# Editing a minibinder against Mflv_4140

The target is the UPF0102 protein Mflv_4140, from Actinomycetes.

Target sequence: MTRTDTRAGVGALGEQLAVDYLQGLGLRVLARNWRCRYGELDVVVADDAVQAVVFVEVKTRTTDRFGGVAEAVTPVKVRRLRRLAGLWLSEQDARWESVRLDVVTVRIGQGRSPELTHIEGVG

Starting binder sequence: MKKELYKKAEVIAEGIIKSFDKDDSIEEIKEKIKKVVKKLKEVYSNRFILVLKLILPDLVEELEEKRQ

All structures and binding outcomes here are computed predictions, and none comes from an assay.

## Candidate 1

Can p.Leu54Phe with p.Glu61Val, in the binder's third helix, be regarded as beneficial for engaging the target?

Result: No, the pair is predicted to be highly detrimental, and the starting design remains the baseline. Leu54 rests against target Arg82, Ala85 and Val99, while Glu61 forms salt bridges with target Arg79 and Arg82. The edited binder cannot be placed reliably. Crowding by the ring or loss of the charge could be responsible.

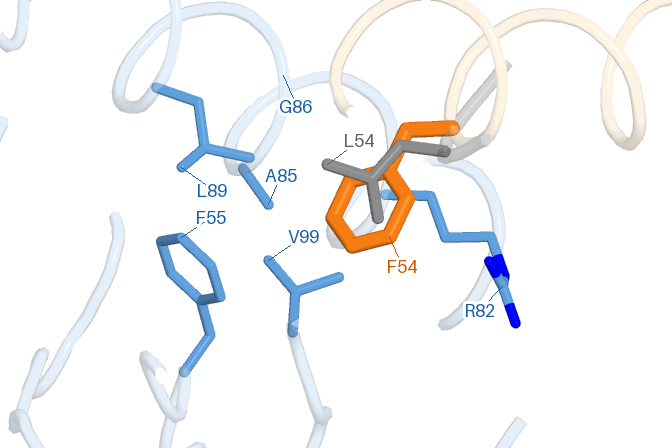
Binder p.Leu54Phe near target Arg82, Ala85 and Val99, with the old side chain grey, the new one orange and target residues blue. Here and below, any dashes link polar atoms that lie close in one sampled model; the description keeps to bonds found in a majority of the models.

## Candidate 2

What's the binding verdict on p.Glu65Asp, near the end of helix 3?

Result: Indifferent, with no real change predicted, so the baseline stays. The shorter acid keeps the salt bridge to target Arg79, suggesting that exact reach matters little here.

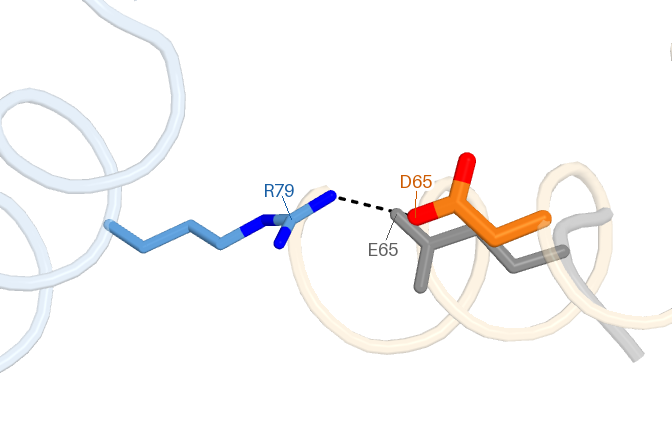
Binder p.Glu65Asp beside target Arg79.

## Candidate 3

Does p.Val43Lys, in helix 2, favour or disfavour binding?

Result: It favours predicted binding and enters the baseline. Neither valine nor lysine touches the target consistently, so the contacts do not explain the gain. An effect on the binder itself is possible, since lysine generally suits helices better than valine.

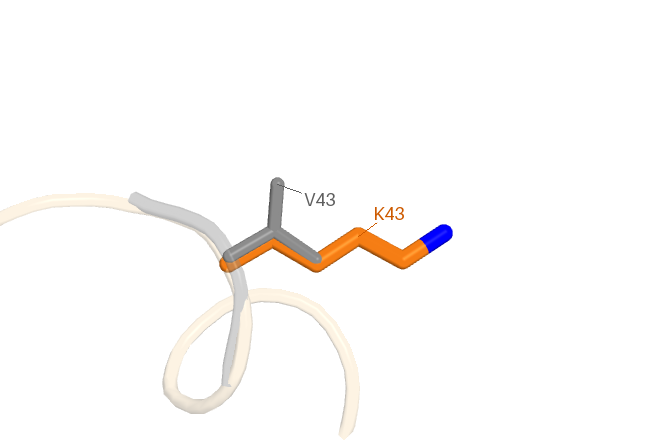
Binder p.Val43Lys, with no target residue close enough to draw.

## Candidate 4

Can p.Glu61Ile with p.Glu65Lys be considered beneficial?

Result: No, the pair is predicted to be detrimental and is dropped. The glutamates' salt bridges disappear: Ile61 only grazes target Arg82, and Lys65 finds no stable partner. Binder Lys2 gains hydrogen bonds with target Ser90 and Glu91, but these apparently cannot make up for removing acids from beside the arginines.

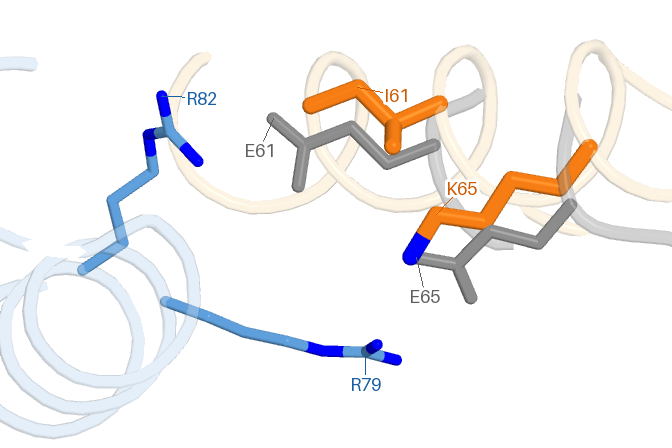
Binder p.Glu61Ile and p.Glu65Lys near target Arg79 and Arg82.

## Candidate 5

What's the verdict on p.Arg47Gln with p.Asp58Asn, both in helix 3?

Result: Favorable, with stronger binding predicted, and both edits join the baseline. Arg47 lies along target Leu89, Ser90 and Gln92, bonding to the Gln92 backbone and pairing with target Asp93. Gln47 gives up that salt bridge but hydrogen-bonds to the backbones of Leu89, Ser90 and Gln92.

Asn58 trades the aspartate's salt bridge with target Arg82 for hydrogen bonds to Arg82 and the target Arg79 backbone. Amides can both donate and accept hydrogen bonds, which may suit these sites, though neither edit is tested alone.

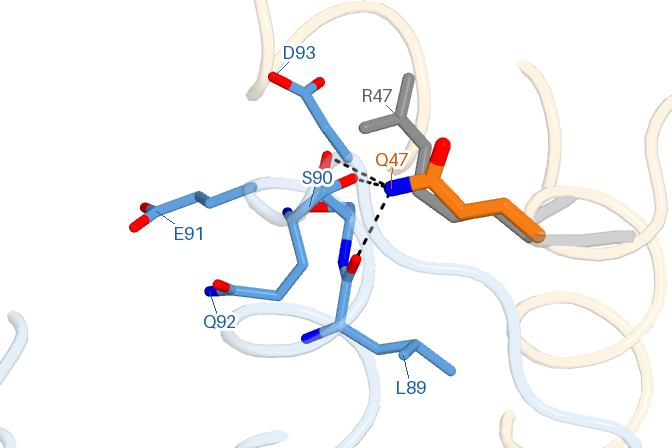
Binder p.Arg47Gln beside target Leu89, Ser90, Gln92 and Asp93.

## Candidate 6

Does p.Lys3Phe, in the opening loop, together with p.Pro57Ala, in helix 3, favour or disfavour binding?

Result: The pair favours predicted binding and is carried into the baseline. Lys3 has no lasting target contact, whereas Phe3 nestles against target Trp34, Cys36, Tyr38, Leu87 and Glu91, and its backbone hydrogen-bonds to Glu91. A ring suits this largely aromatic and nonpolar patch. Ala57 keeps proline's contact with target Arg82 and may make a more regular helix. Either edit could supply the gain.

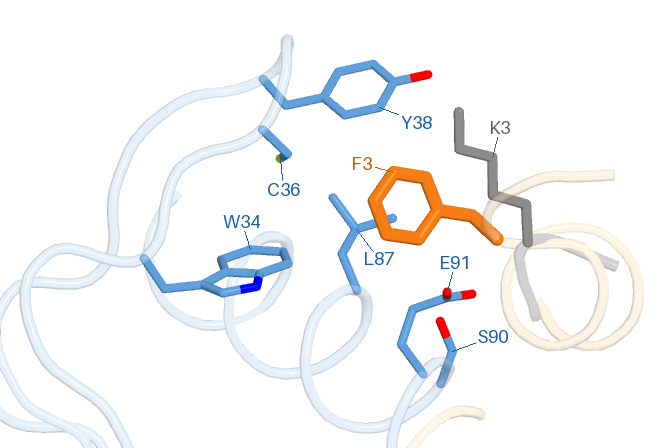
Binder p.Lys3Phe among target Trp34, Cys36, Tyr38, Leu87 and Glu91.

## Candidate 7

Can p.Leu50Phe, in helix 3, be regarded as beneficial?

Result: No, it is predicted to be inconsequential, and the baseline stands. Leucine touches target Trp96 and Val99, and the ring also reaches Glu97 and Ser98. Binder Leu54 meanwhile loses touch with Val99, which may offset the wider coverage.

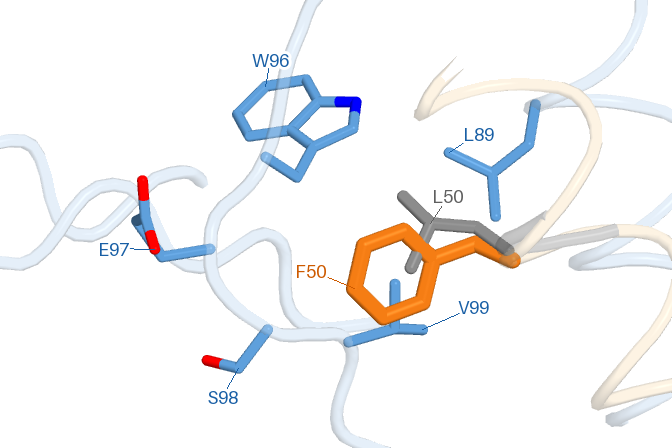
Binder p.Leu50Phe beside target Trp96, Glu97, Ser98 and Val99.

## Candidate 8

What's the binding verdict on p.Asn58Gln with p.Glu61Ser?

Result: Unfavorable, with weaker binding predicted, so neither edit is kept. Gln58 still hydrogen-bonds to target Arg82 but loses the bond to the Arg79 backbone. Ser61, short and uncharged, merely brushes Arg82 and forfeits the salt bridges. Every candidate lacking Glu61 so far has suffered, although always with a second edit present.

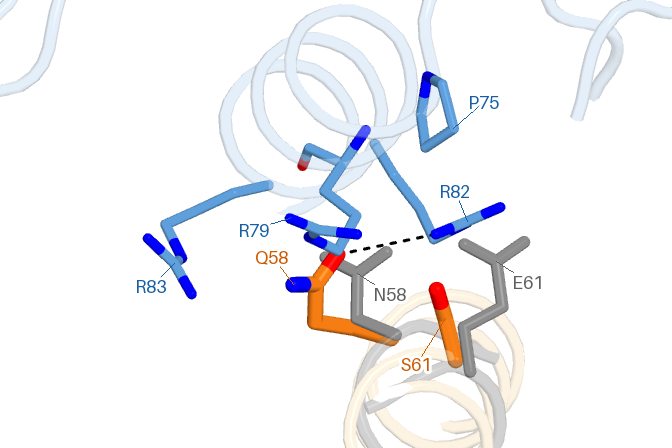
Binder p.Asn58Gln and p.Glu61Ser near target Arg79 and Arg82.

## Candidate 9

Does p.Ala57Leu with p.Glu65Arg favour or disfavour binding?

Result: The pair is predicted to do neither, and the baseline is unchanged. Leu57 touches target Arg82 as alanine does. Arg65 replaces a salt bridge with a positive charge near target Arg79, at no evident net cost. This suggests that position 61 matters more than 65 in candidate 4.

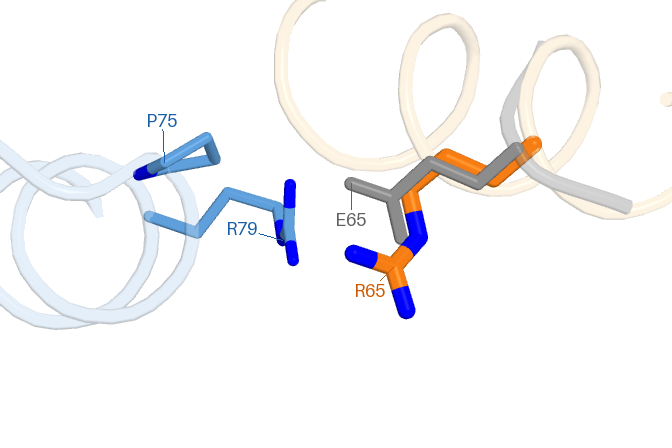
Binder p.Glu65Arg near target Pro75 and Arg79.

## Candidate 10

Can p.Asn46Tyr with p.Asn58Tyr, both in helix 3, be considered beneficial?

Result: No, the pair is predicted to be severely detrimental and is discarded. Asn46 touches target Arg95 and hydrogen-bonds to the Trp96 backbone, while Tyr46 rests on target Glu97 instead. Tyr58 still meets target Arg79 but loses the hydrogen bonds to it and Arg82. Bulky rings seem poor substitutes for compact amides at one or both sites.

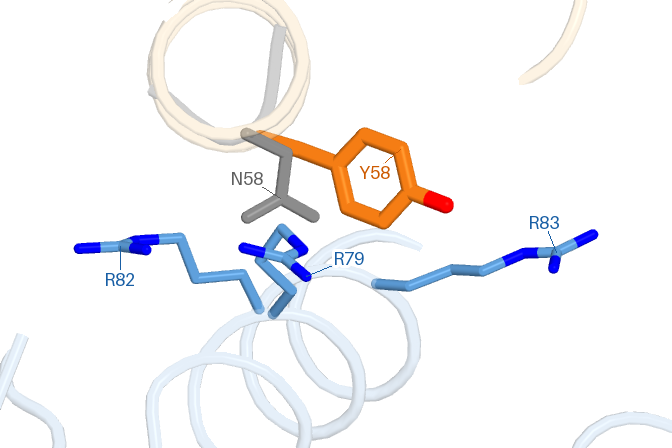
Binder p.Asn58Tyr near target Arg79, Arg82 and Arg83.

## Candidate 11

What's the verdict on p.Phe3Tyr?

Result: Indifferent, as predicted binding hardly moves, and the baseline keeps phenylalanine. Tyrosine retains target Trp34, Leu87 and the hydrogen bond to Glu91, but leaves Cys36 and Tyr38. The added hydroxyl brings no apparent benefit.

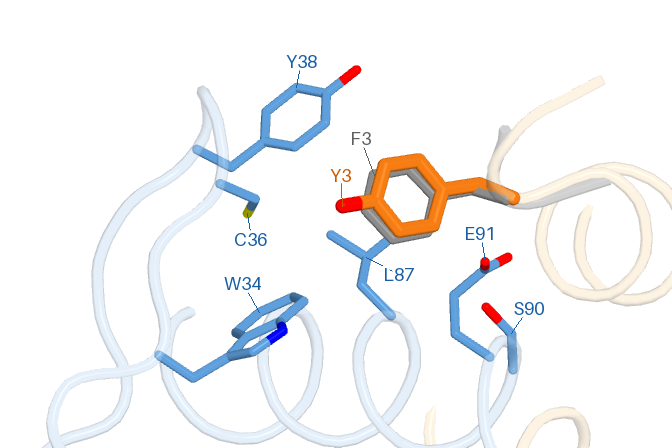
Binder p.Phe3Tyr near target Trp34, Leu87 and Glu91.

## Candidate 12

Does p.Lys2Arg, in the opening loop, favour or disfavour binding?

Result: It does neither in the prediction and is not adopted. Lysine only skims target Glu91, whereas arginine forms a salt bridge with it. Binder Phe3 loses its backbone hydrogen bond to that same glutamate, so one interaction may simply replace another.

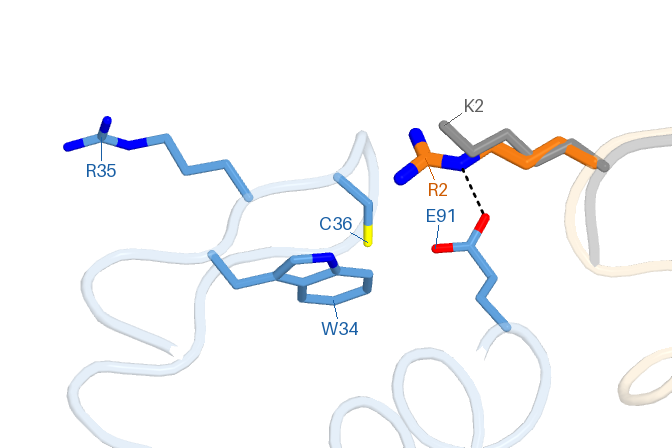
Binder p.Lys2Arg near target Trp34, Arg35 and Glu91.

## Candidate 13

Can p.Ala57Tyr with p.Glu65Asp be regarded as beneficial?

Result: No, the pair is predicted to be inconsequential, so the baseline holds. Tyr57 leans on target Arg82 without finding new partners, and Asp65 preserves the salt bridge to target Arg79. Binder Glu62 loses contact with Arg79, with little apparent effect.

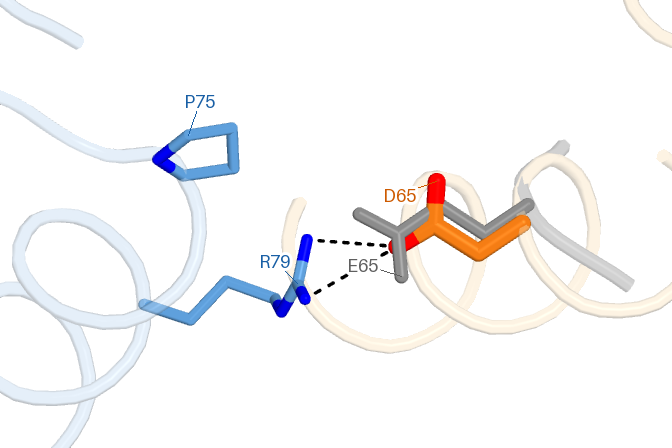
Binder p.Glu65Asp near target Pro75 and Arg79.

## Candidate 14

What's the binding verdict on p.Ala57Val with p.Glu65Asp?

Result: Indifferent, with similar binding expected, and neither edit is retained. Val57 touches target Arg82, and Asp65 again pairs with target Arg79. Alanine, leucine, tyrosine and valine at 57 all meet the same arginine, suggesting room for bulk but little reward for it.

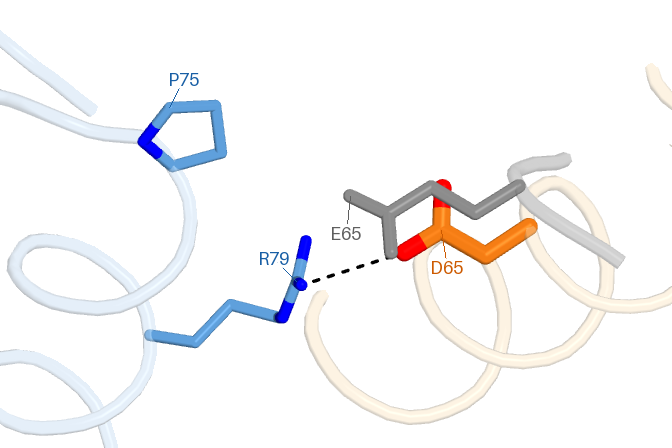
Binder p.Glu65Asp with target Pro75 and Arg79.

## Candidate 15

Does p.Asn46Val favour or disfavour binding?

Result: It is predicted to do neither, leaving the baseline in place. Valine loses the contact with target Arg95 and the hydrogen bond to the Trp96 backbone, while binder Leu50 gains target Ser98. That bond therefore seems dispensable, pointing to Tyr58 or the bulk of Tyr46 as the problem in candidate 10.

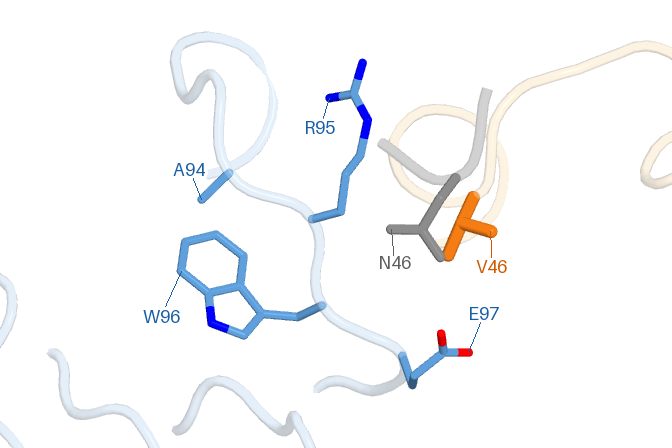
Binder p.Asn46Val near target Arg95 and Trp96.

## Candidate 16

Can p.Val51Ile, in helix 3, be considered beneficial?

Result: No, it is inconsequential for predicted binding and is set aside. Both nonpolar side chains sit against target Gly86, Leu89 and Ser90. Nearby changes may cancel: binder Leu50 gains target Glu97 and Ser98, while binder Asn46 loses target Arg95 and binder Gln47 loses its bond to Ser90.

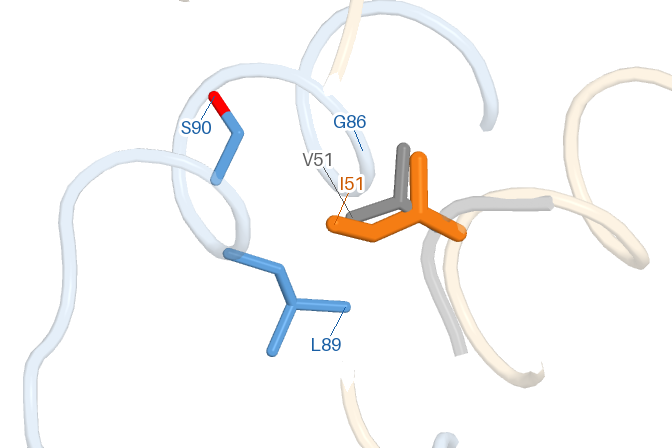
Binder p.Val51Ile beside target Gly86, Leu89 and Ser90.

## Candidate 17

What's the verdict on p.Leu50Asn?

Result: Indifferent, with no real change computed, so the baseline keeps leucine. Asparagine still touches target Val99 and hydrogen-bonds to the Trp96 backbone, while binder Asn46 loses its own bond there. This stretch of target seems to accept either nonpolar contact or a polar partner.

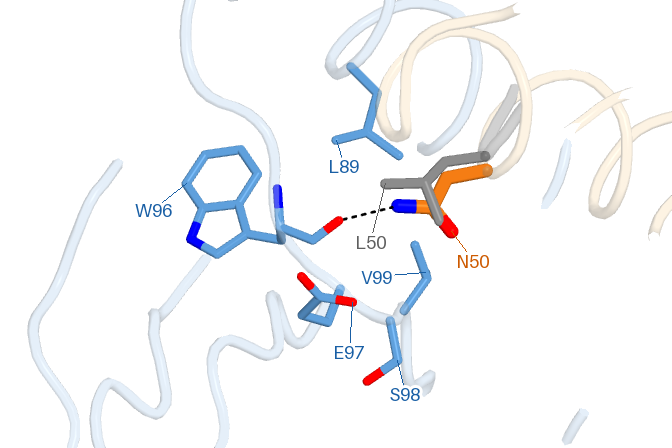
Binder p.Leu50Asn near target Trp96 and Val99.

## Candidate 18

Does p.Phe3Arg with p.Leu50His favour or disfavour binding?

Result: The pair is predicted to do neither, and the baseline stays. Arg3 leaves target Trp34, Cys36 and Tyr38 but keeps Leu87 and forms a salt bridge with Glu91. His50 hydrogen-bonds to the target Trp96 backbone and touches Ser98 and Val99. Polar interactions may compensate for the lost ring, so an aromatic residue at 3 does not appear essential.

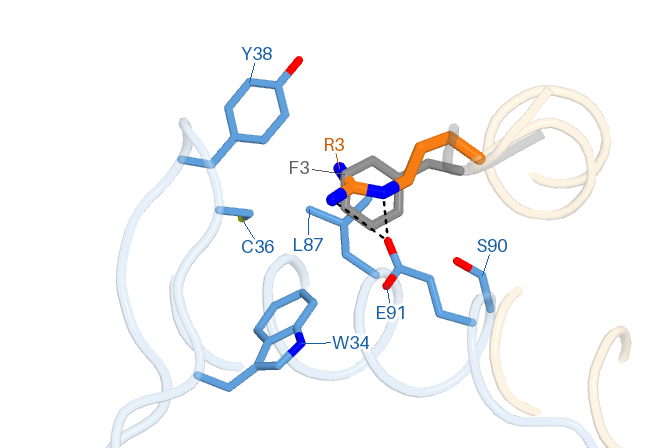
Binder p.Phe3Arg near target Trp34, Leu87 and Glu91.

## The final design

The best design overall is candidate 6, which carries p.Lys3Phe, p.Val43Lys, p.Arg47Gln, p.Pro57Ala and p.Asp58Asn. It is predicted to bind far better than the start, with a confidently modelled interface.

Final binder sequence: MKFELYKKAEVIAEGIIKSFDKDDSIEEIKEKIKKVVKKLKEKYSNQFILVLKLILANLVEELEEKRQ

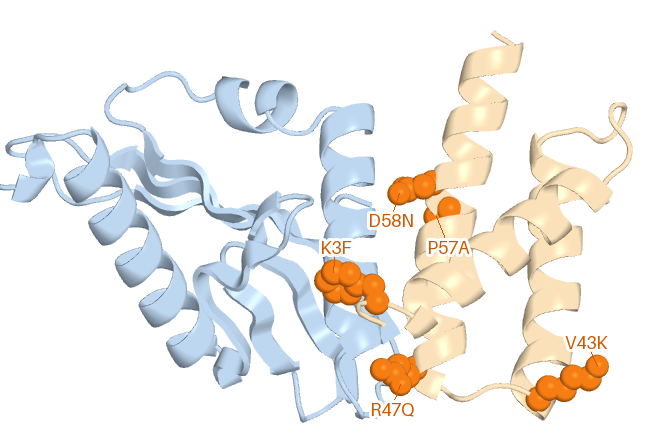
The final complex, with the target pale blue, the binder pale orange and side chains differing from the start as orange spheres.

## What this target wants

The predictions favour a binder whose third helix carries most of the interface. Facing target Arg79 and Arg82, they favour an acid at binder position 61 and a compact amide at 58. Glutamine at 47 suits the target backbone around Leu89 to Gln92, and aliphatic side chains at 51 and 54 cover the neighbouring helix surface. At position 3, phenylalanine fits the patch around target Trp34 and Leu87, though tyrosine or arginine can serve. Lysine at 43 helps without a steady target contact.

Binder positions 50, 57 and 65 tolerate varied side chains, and 46 accepts valine, so extra contacts in these places need not improve predicted binding. The changes to avoid are removing Glu61 and placing bulky rings at 54, or at 46 and 58 together, although each warning rests on paired edits.